Student: The target is a peptidase M15C domain-containing protein from Prokaryotic dsDNA virus sp.

Target sequence: MSYSPGTASRSNLEGGCNDIKQVVMRAFEISEVDFSVIETQRSPLQQRQNIDDGVSWTMDSDHLKEDDDRTGVLAVDLYPWVDGHTSHDPNDYSLLAKAMFHAGGDVGVQIKWGGFWTKERCDRPHFAKRRK

Starting nanobody, with both chains numbered sequentially: QVQLVESGGGVVQAGGSLRLSCAASGSGSSIARMAWYRQAPGNVRRLVAAINSDGSGINYEDSVRGRFTISRDNAENTVSLQMNSLKPEDTAIYYCNVKFINDRNGKLEYSWGQGTQVTVSS

Computed backbone of the complex, before any changes:
Amino acid sequence: MSYSPGTASRSNLEGGCNDIKQVVMRAFEISEVDFSVIETQRSPLQQRQNIDDGVSWTMDSDHLKEDDDRTGVLAVDLYPWVDGHTSHDPNDYSLLAKAMFHAGGDVGVQIKWGGFWTKERCDRPHFAKRRK
Amino acid sequence: QVQLVESGGGVVQAGGSLRLSCAASGSGSSIARMAWYRQAPGNVRRLVAAINSDGSGINYEDSVRGRFTISRDNAENTVSLQMNSLKPEDTAIYYCNVKFINDRNGKLEYSWGQGTQVTVSS
């Protein structure tokens, strides 16, 4: 059984580039866990705040950078949705990452995942298209 | 909306300890990250410590590393900051900050506490 994005997820996905949108839509079709799209495009002001909050360490963020075709930004933040709630269980994030990497392979887009980042920088909701 | 109640501030002698607590309330919200900031007189508000709800992303300002410990209680939606070996330069207003997702509408939001004063005397 496949999942599909709700209204809020569809709206939040609009800021993403075509490639990341294709990966996310494919991930909905194949994922073992449901999920929400919470953020794509972010303002520079919000990125400064995220650095101040210890959520990010650089203004060089994939939530600010557009893909080469200028259809939107490289990054998307996804959160698992389990039993009517957002889940923060590392196992659910791992299932979501599995789906995103599989979907990336299916559509020919290389994906980066914030869950592989070092302990202090670990950001399991974060996925981005890897630019060549 | 998420409401935050901070507690545990006060006056302490150098070398002493304090434990700050921040309780978040509000139904239908999922807290993603909790943090403590501080603002000394005449300075900008700066991050002290932060933690993700999944237990990852634990960050400390360099000057507090090894002395302060951030922890959270997911069942109580509470974040705590254990502050040991306090120094006069730790004197500041400490603010709780919460990043959360409204589970009903999928919106990412932030909330700030009112602040609690910590004063460390020599």
């Amino acid at each position: 059984m496949s999942y599909s994005p709700g209204t809020a997820s569809r709206s939040n996905l609009e800021g993403g580039c075509n490639d990341i949108k294709q990966v996310v839509m494919r991930a909905f079709e194949i994922s073992e866990v449901d999920f929400s799209v919470i953020e794509t495009q972010r303002s520079p002001l919000q990125q400064r705040q995220n650095i101040d909050d210890g959520v990010s360490w650089t203004m060089d963020s994939d939530h600010l950078k557009e893909d080469d075709d200028r259809t939107g930004v490289l990054a998307v933040d996804l959160y698992p949705w389990v039993d009517g709630h957002t889940s923060h269980d590392p196992n659910d994030y791992s299932l979501l990452a599995k789906a995103m990497f599989h979907a990336g392979g299916d559509v020919g887009v290389q994906i980066k995942w914030g869950g592989f980042w070092t302990k202090e920088r670990c950001d399991r909701p974060h996925f981005a298209k890897r630019r060549k | 909306q998420v409401q935050l109640v901070e507690s545990g501030g006060g006056v302490v002698q150098a070398g002493g300890s304090l434990r700050l607590s921040c309780a978040a309330s509000g139904s239908g919200s999922s807290i993603a990250r909790m943090a403590w900031y501080r603002q000394a007189p005449g300075n900008v508000r700066r991050l002290v410590a932060a933690i993700n709800s999944d237990g990852s992303g634990i960050n400390y300002e360099d000057s507090v590393r090894g002395r302060f410990t951030i922890s959270r209680d997911n069942a109580e939606n509470t974040v705590s900051l254990q502050m040991n070996s306090l120094k006069p330069e730790d004197t500041a207003i400490y603010y709780c900050n919460v990043k959360f997702i409204n589970d009903r509408n999928g919106k990412l939001e932030y909330s700030w506490g009112q602040g609690t004063q910590v004063t460390v005397s020599s």

All structures and mutation effects here are computed predictions rather than measurements.

Binder R33 grazes target G54 and V55, while binder G57 makes a backbone-to-backbone hydrogen bond with target K119. Rate R33->E with G57->N: helps, hurts, or neutral?

Tutor: Hurts badly in the prediction. No reliable pose emerges, and either mutation could be responsible. The starting design remains the current lead.

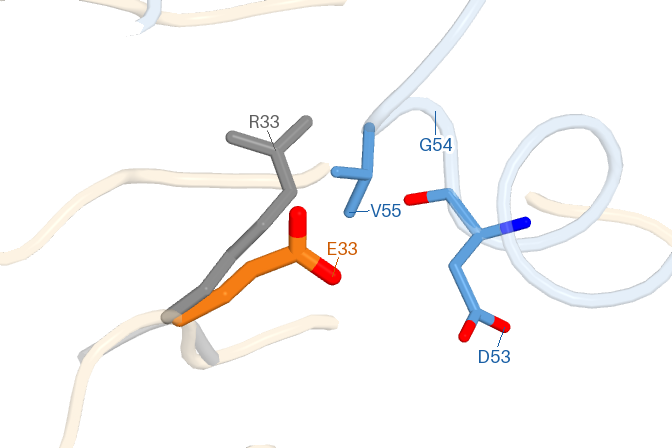
R33->E overlaid on the earlier pose near target D53, G54 and V55, with the old side chain gray, the new orange and target residues blue. In every panel, a dashed line is a polar contact in that particular model; the text counts only contacts that most of the models share.

Student: In CDR1, S30 touches target T86 and hydrogen-bonds to H88, while A32 rests against target Y79. Weaker or stronger with S30->G and A32->P?

Tutor: Much weaker, as modelled, with no dependable pose. Glycine loosens a backbone and proline constrains it, so either might disturb this loop.

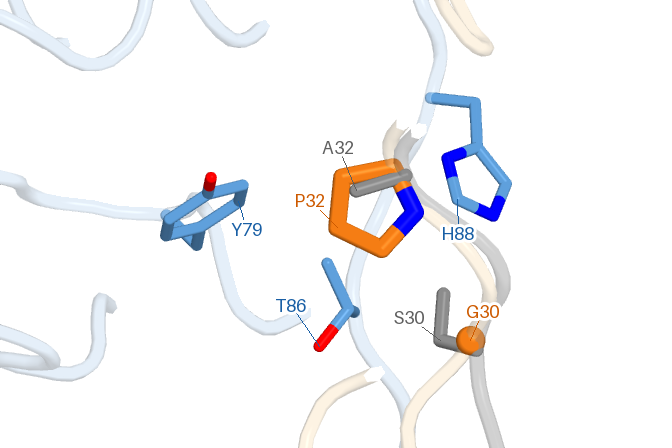
S30->G and A32->P beside target Y79, T86 and H88.

Student: S56 in CDR2 contacts target C122. Is the S56->I variant a stronger binder than the current lead?

Tutor: No, it is predicted far weaker. Its placement is uncertain; perhaps branched isoleucine needs more room than this site offers.

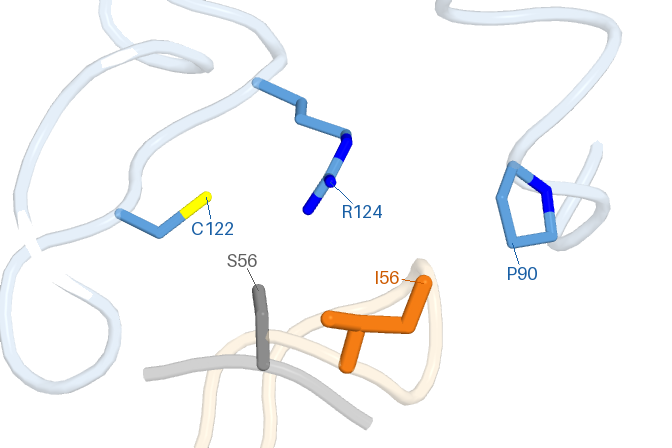
S56->I near target P90, C122 and R124.

Student: Binder G57 bonds to target K119; in CDR3, D103 touches target W81 and hydrogen-bonds to T86. Does G57->A with D103->F help, hurt, or neither?

Tutor: It hurts predicted binding severely, leaving no convincing pose. Phenylalanine cannot replace aspartate's hydrogen bonding, but losing glycine could also explain this.

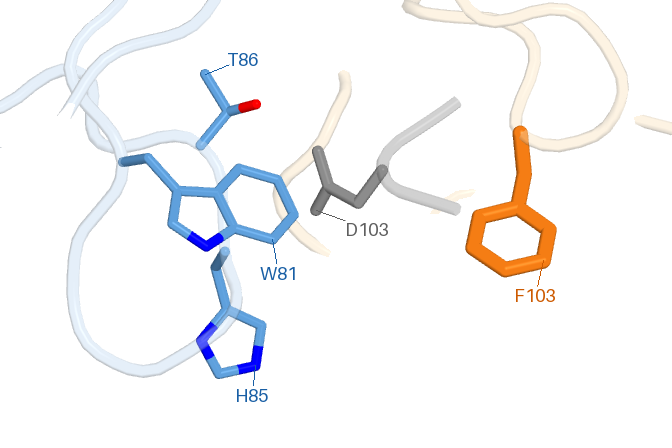
D103->F overlaid on the earlier pose near target W81, H85 and T86.

Student: D54 in CDR2 touches target H88 and forms a salt bridge with R124. Weaker or stronger with D54->E?

Tutor: Far weaker in the prediction, without a reliable pose. The charge is preserved, suggesting that glutamate's extra length fits poorly.

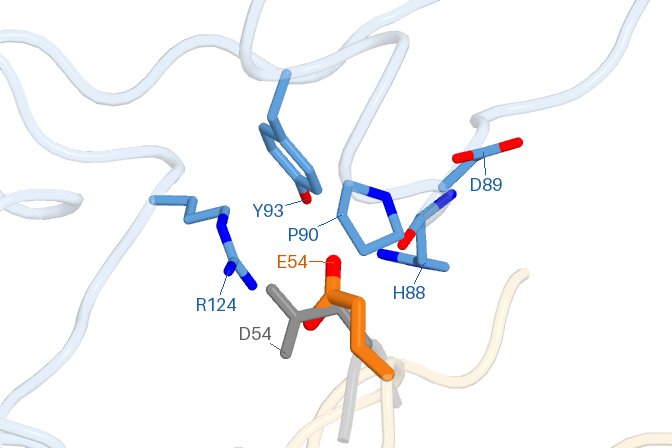
D54->E overlaid on the earlier pose near target H88, Y93 and R124.

Student: Binder A32 lies against target Y79. Is the A32->V variant stronger than the current lead?

Tutor: Yes, it is predicted stronger and becomes the current lead. Valine still meets Y79, plausibly covering the ring with more nonpolar surface. Binder S30 switches its hydrogen bond from target H88 to T86, and binder G106 gains a backbone hydrogen bond to target N12.

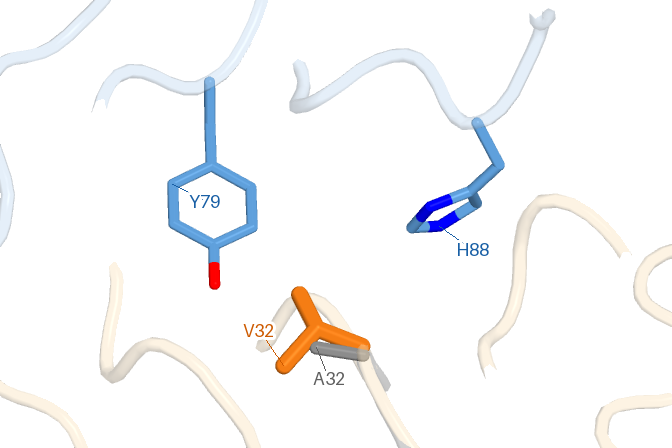
A32->V beside target Y79 and H88.

Student: G57 in CDR2 bonds to target K119's backbone. How does G57->D rate?

Tutor: It hurts greatly, as modelled, and no trustworthy pose remains. The backbone pairing may require glycine's flexibility or tiny size, which would also fit the earlier asparagine and alanine variants.

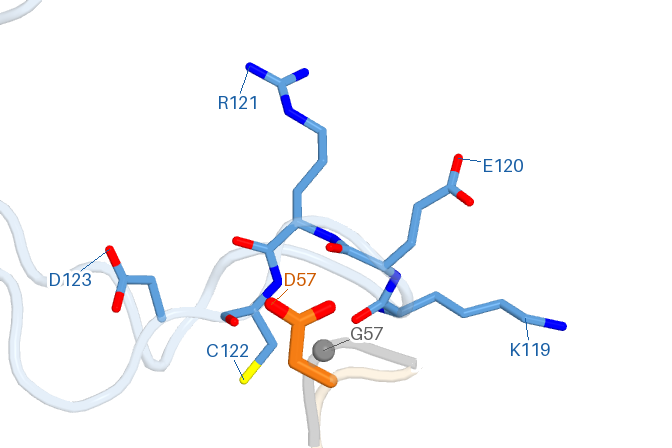
G57->D overlaid on the earlier pose near target K119, E120 and C122.

Student: Binder D54 pairs with target R124, while binder I58 brushes target K119 and E120. Weaker or stronger with D54->E and I58->T?

Tutor: Much weaker, by prediction, with placement unresolved. D54->E already causes a large loss alone, and threonine offers no apparent rescue.

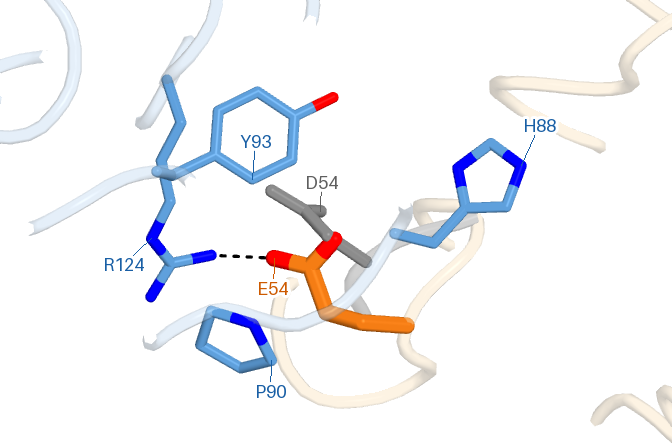
D54->E near target H88, P90, Y93 and R124.

Student: L108 in CDR3 sits against target I38. Does the L108->T variant bind more strongly than the current lead?

Tutor: No, it is predicted weaker. Threonine only skims target I38, E39 and Y79. Binder S53 gains a hydrogen bond to target H88, but binder S30 loses its packing against target T86. The shorter, more polar side chain probably covers I38 less well.

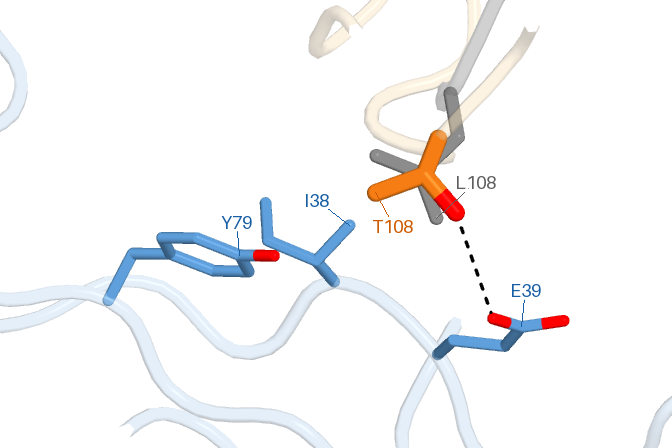
L108->T beside target I38, E39 and Y79.

Student: Binder I31's backbone hydrogen-bonds to target H88, and binder D54 bridges to target R124. Rate I31->V with D54->S.

Tutor: It hurts sharply in the prediction, giving no credible pose. Losing the negative charge beside R124 is a likely cause, though valine's effect isn't separated.

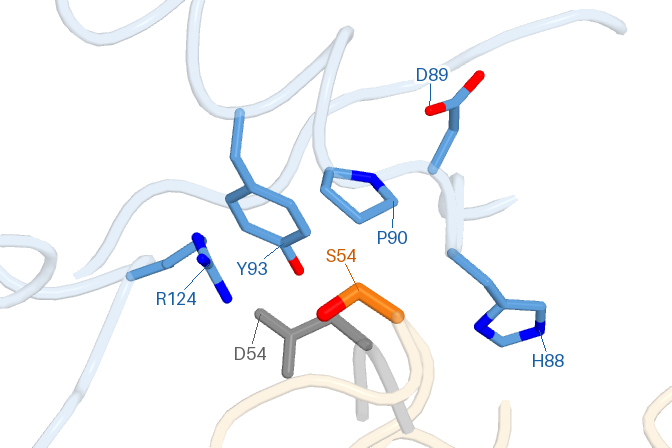
D54->S near target H88, Y93 and R124.

Student: R33 in CDR1 now rests on target V55. Weaker or stronger with R33->W?

Tutor: Weaker, as computed. Tryptophan keeps the V55 contact, while target H88 loses its hydrogen bond with binder I31 and gains one with binder S53. These contacts don't clearly explain the decline.

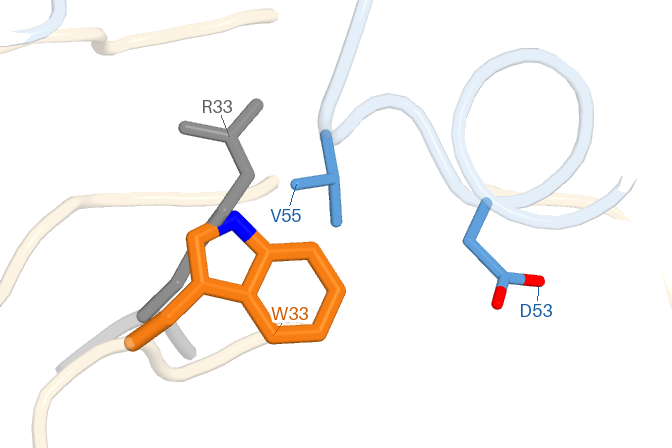
R33->W beside target D53 and V55.

Student: Binder S56 touches target C122. Is the S56->L variant stronger than the current lead?

Tutor: No, it is predicted far weaker. Leucine loses that contact and merely brushes target K119 and R124. Together with isoleucine, this suggests the site suits a small, polar residue.

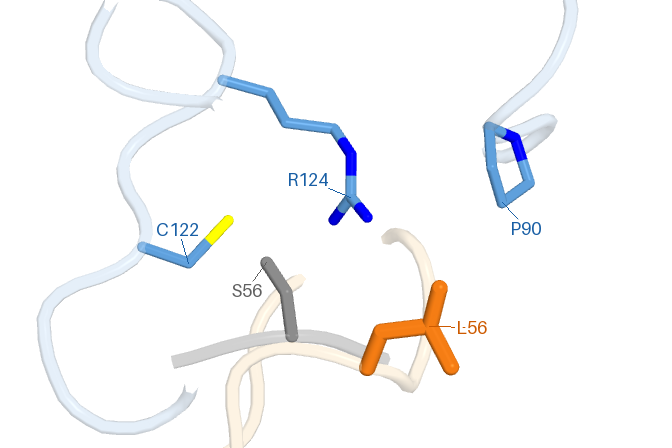
S56->L near target P90, C122 and R124.

Student: In CDR2, I58 grazes target K119 and E120, and N59 leans on E120. Rate I58->N with N59->R: helps, hurts, or neutral?

Tutor: About neutral in the prediction, so neither is kept. Binder N58 stays peripheral, and R59 touches target G54 as well as E120. Target H88 again trades its bond with binder I31 for one with S53, so that exchange needn't be costly.

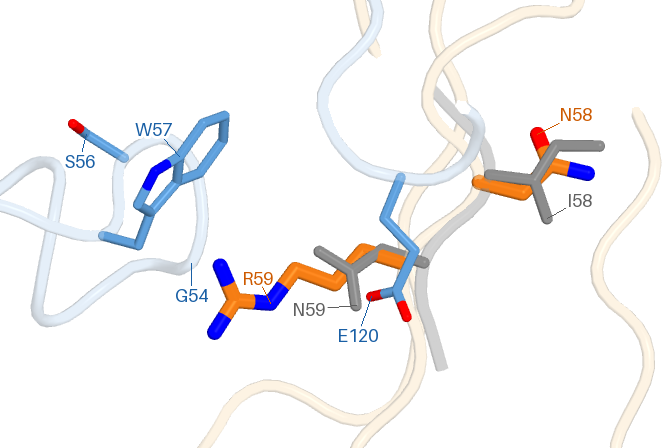
N59->R and I58->N near target G54, W57 and E120.

Student: Starting from binder N59 against target E120, weaker or stronger with N59->Y?

Tutor: Neither; predicted binding is similar, and the current lead stands. Tyrosine keeps the E120 contact, suggesting that this position accommodates quite different side chains.

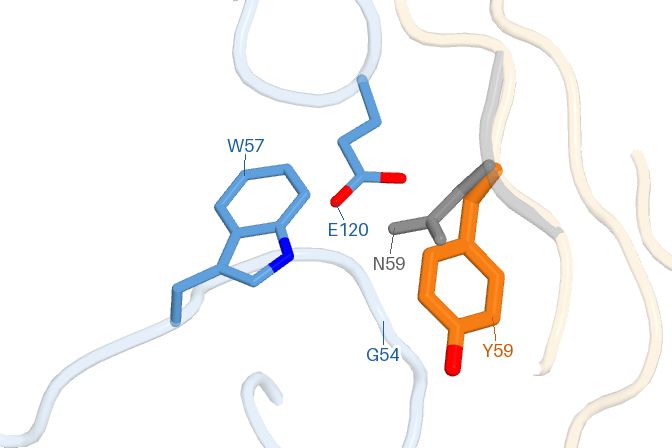
N59->Y near target G54, W57 and E120.

Student: In CDR2, N52 and G57 hydrogen-bond to the target backbone at C122 and K119, respectively. Is the variant with N52->L and G57->N stronger?

Tutor: No, far weaker as modelled, with no settled pose. Leucine's side chain cannot hydrogen-bond, but replacing glycine might be enough to explain the loss.

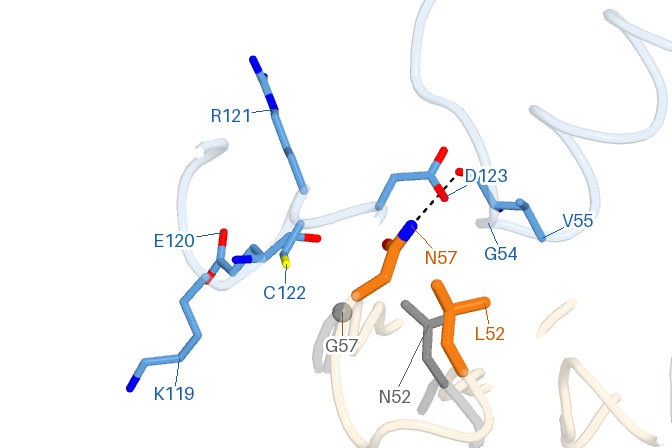
G57->N and N52->L near target V55, K119 and C122.

Student: Binder S30 touches and hydrogen-bonds to target T86. Does S30->T help, hurt, or neither?

Tutor: It hurts predicted binding. Threonine retains the contact without the hydrogen bond. Binder I31 loses its bond to target H88, although binder L108 gains contact with target E39. The added methyl may turn the hydroxyl away from T86.

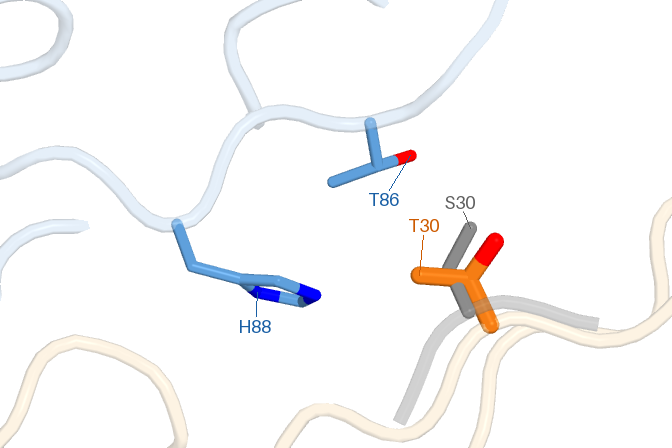
S30->T beside target T86 and H88.

Student: S29 in CDR1 has no consistent target contact, and G106 in CDR3 bonds through its backbone to target N12. Weaker or stronger with S29->F and G106->L?

Tutor: Stronger in the prediction, and both are kept. Leucine preserves the N12 bond and nestles against target A8, S9, S36, I38 and W81, while binder F29 finds no lasting partner. Binder S30 gains a hydrogen bond to target T86's backbone, and binder S53 gains one to target H88. Leucine covering this partly nonpolar patch is a plausible explanation, but neither mutation is tested alone.

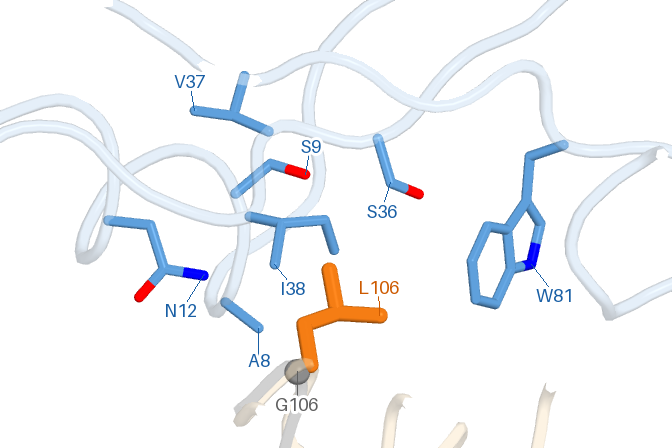
G106->L among target A8, S9, N12, S36, I38 and W81.

Student: Which design comes out best overall?

Tutor: The one carrying S29->F, A32->V and G106->L. It is predicted to bind far better than the start, with moderate confidence in its interface.

Final sequence: QVQLVESGGGVVQAGGSLRLSCAASGSGFSIVRMAWYRQAPGNVRRLVAAINSDGSGINYEDSVRGRFTISRDNAENTVSLQMNSLKPEDTAIYYCNVKFINDRNLKLEYSWGQGTQVTVSS

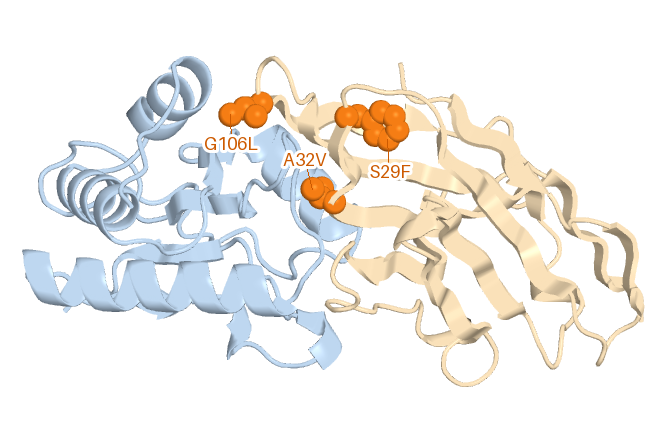
The final complex, with the target pale blue, the binder pale orange and side chains differing from the start as orange spheres.

Student: What does this target want from a binder?

Tutor: The predictions favor nonpolar side chains over target Y79, I38 and W81: valine at binder position 32, leucine at 108 and probably leucine at 106. Binder I101 shares that surface, and framework Y37 and L47 meet target D53, though those positions go untested.

In CDR2, they favor compact residues: aspartate at 54 for target R124, serine at 56 against target C122, and glycine at 57 for backbone pairing with target K119. Binder N52 also bonds to the target backbone, although its contribution isn't isolated. In CDR1, they prefer serine at 30 for target T86 and arginine over tryptophan at 33. Position 59 appears tolerant.

The predictions argue against lengthening binder D54, putting bulky hydrophobic residues at 56, replacing G57, or making 108 smaller and more polar.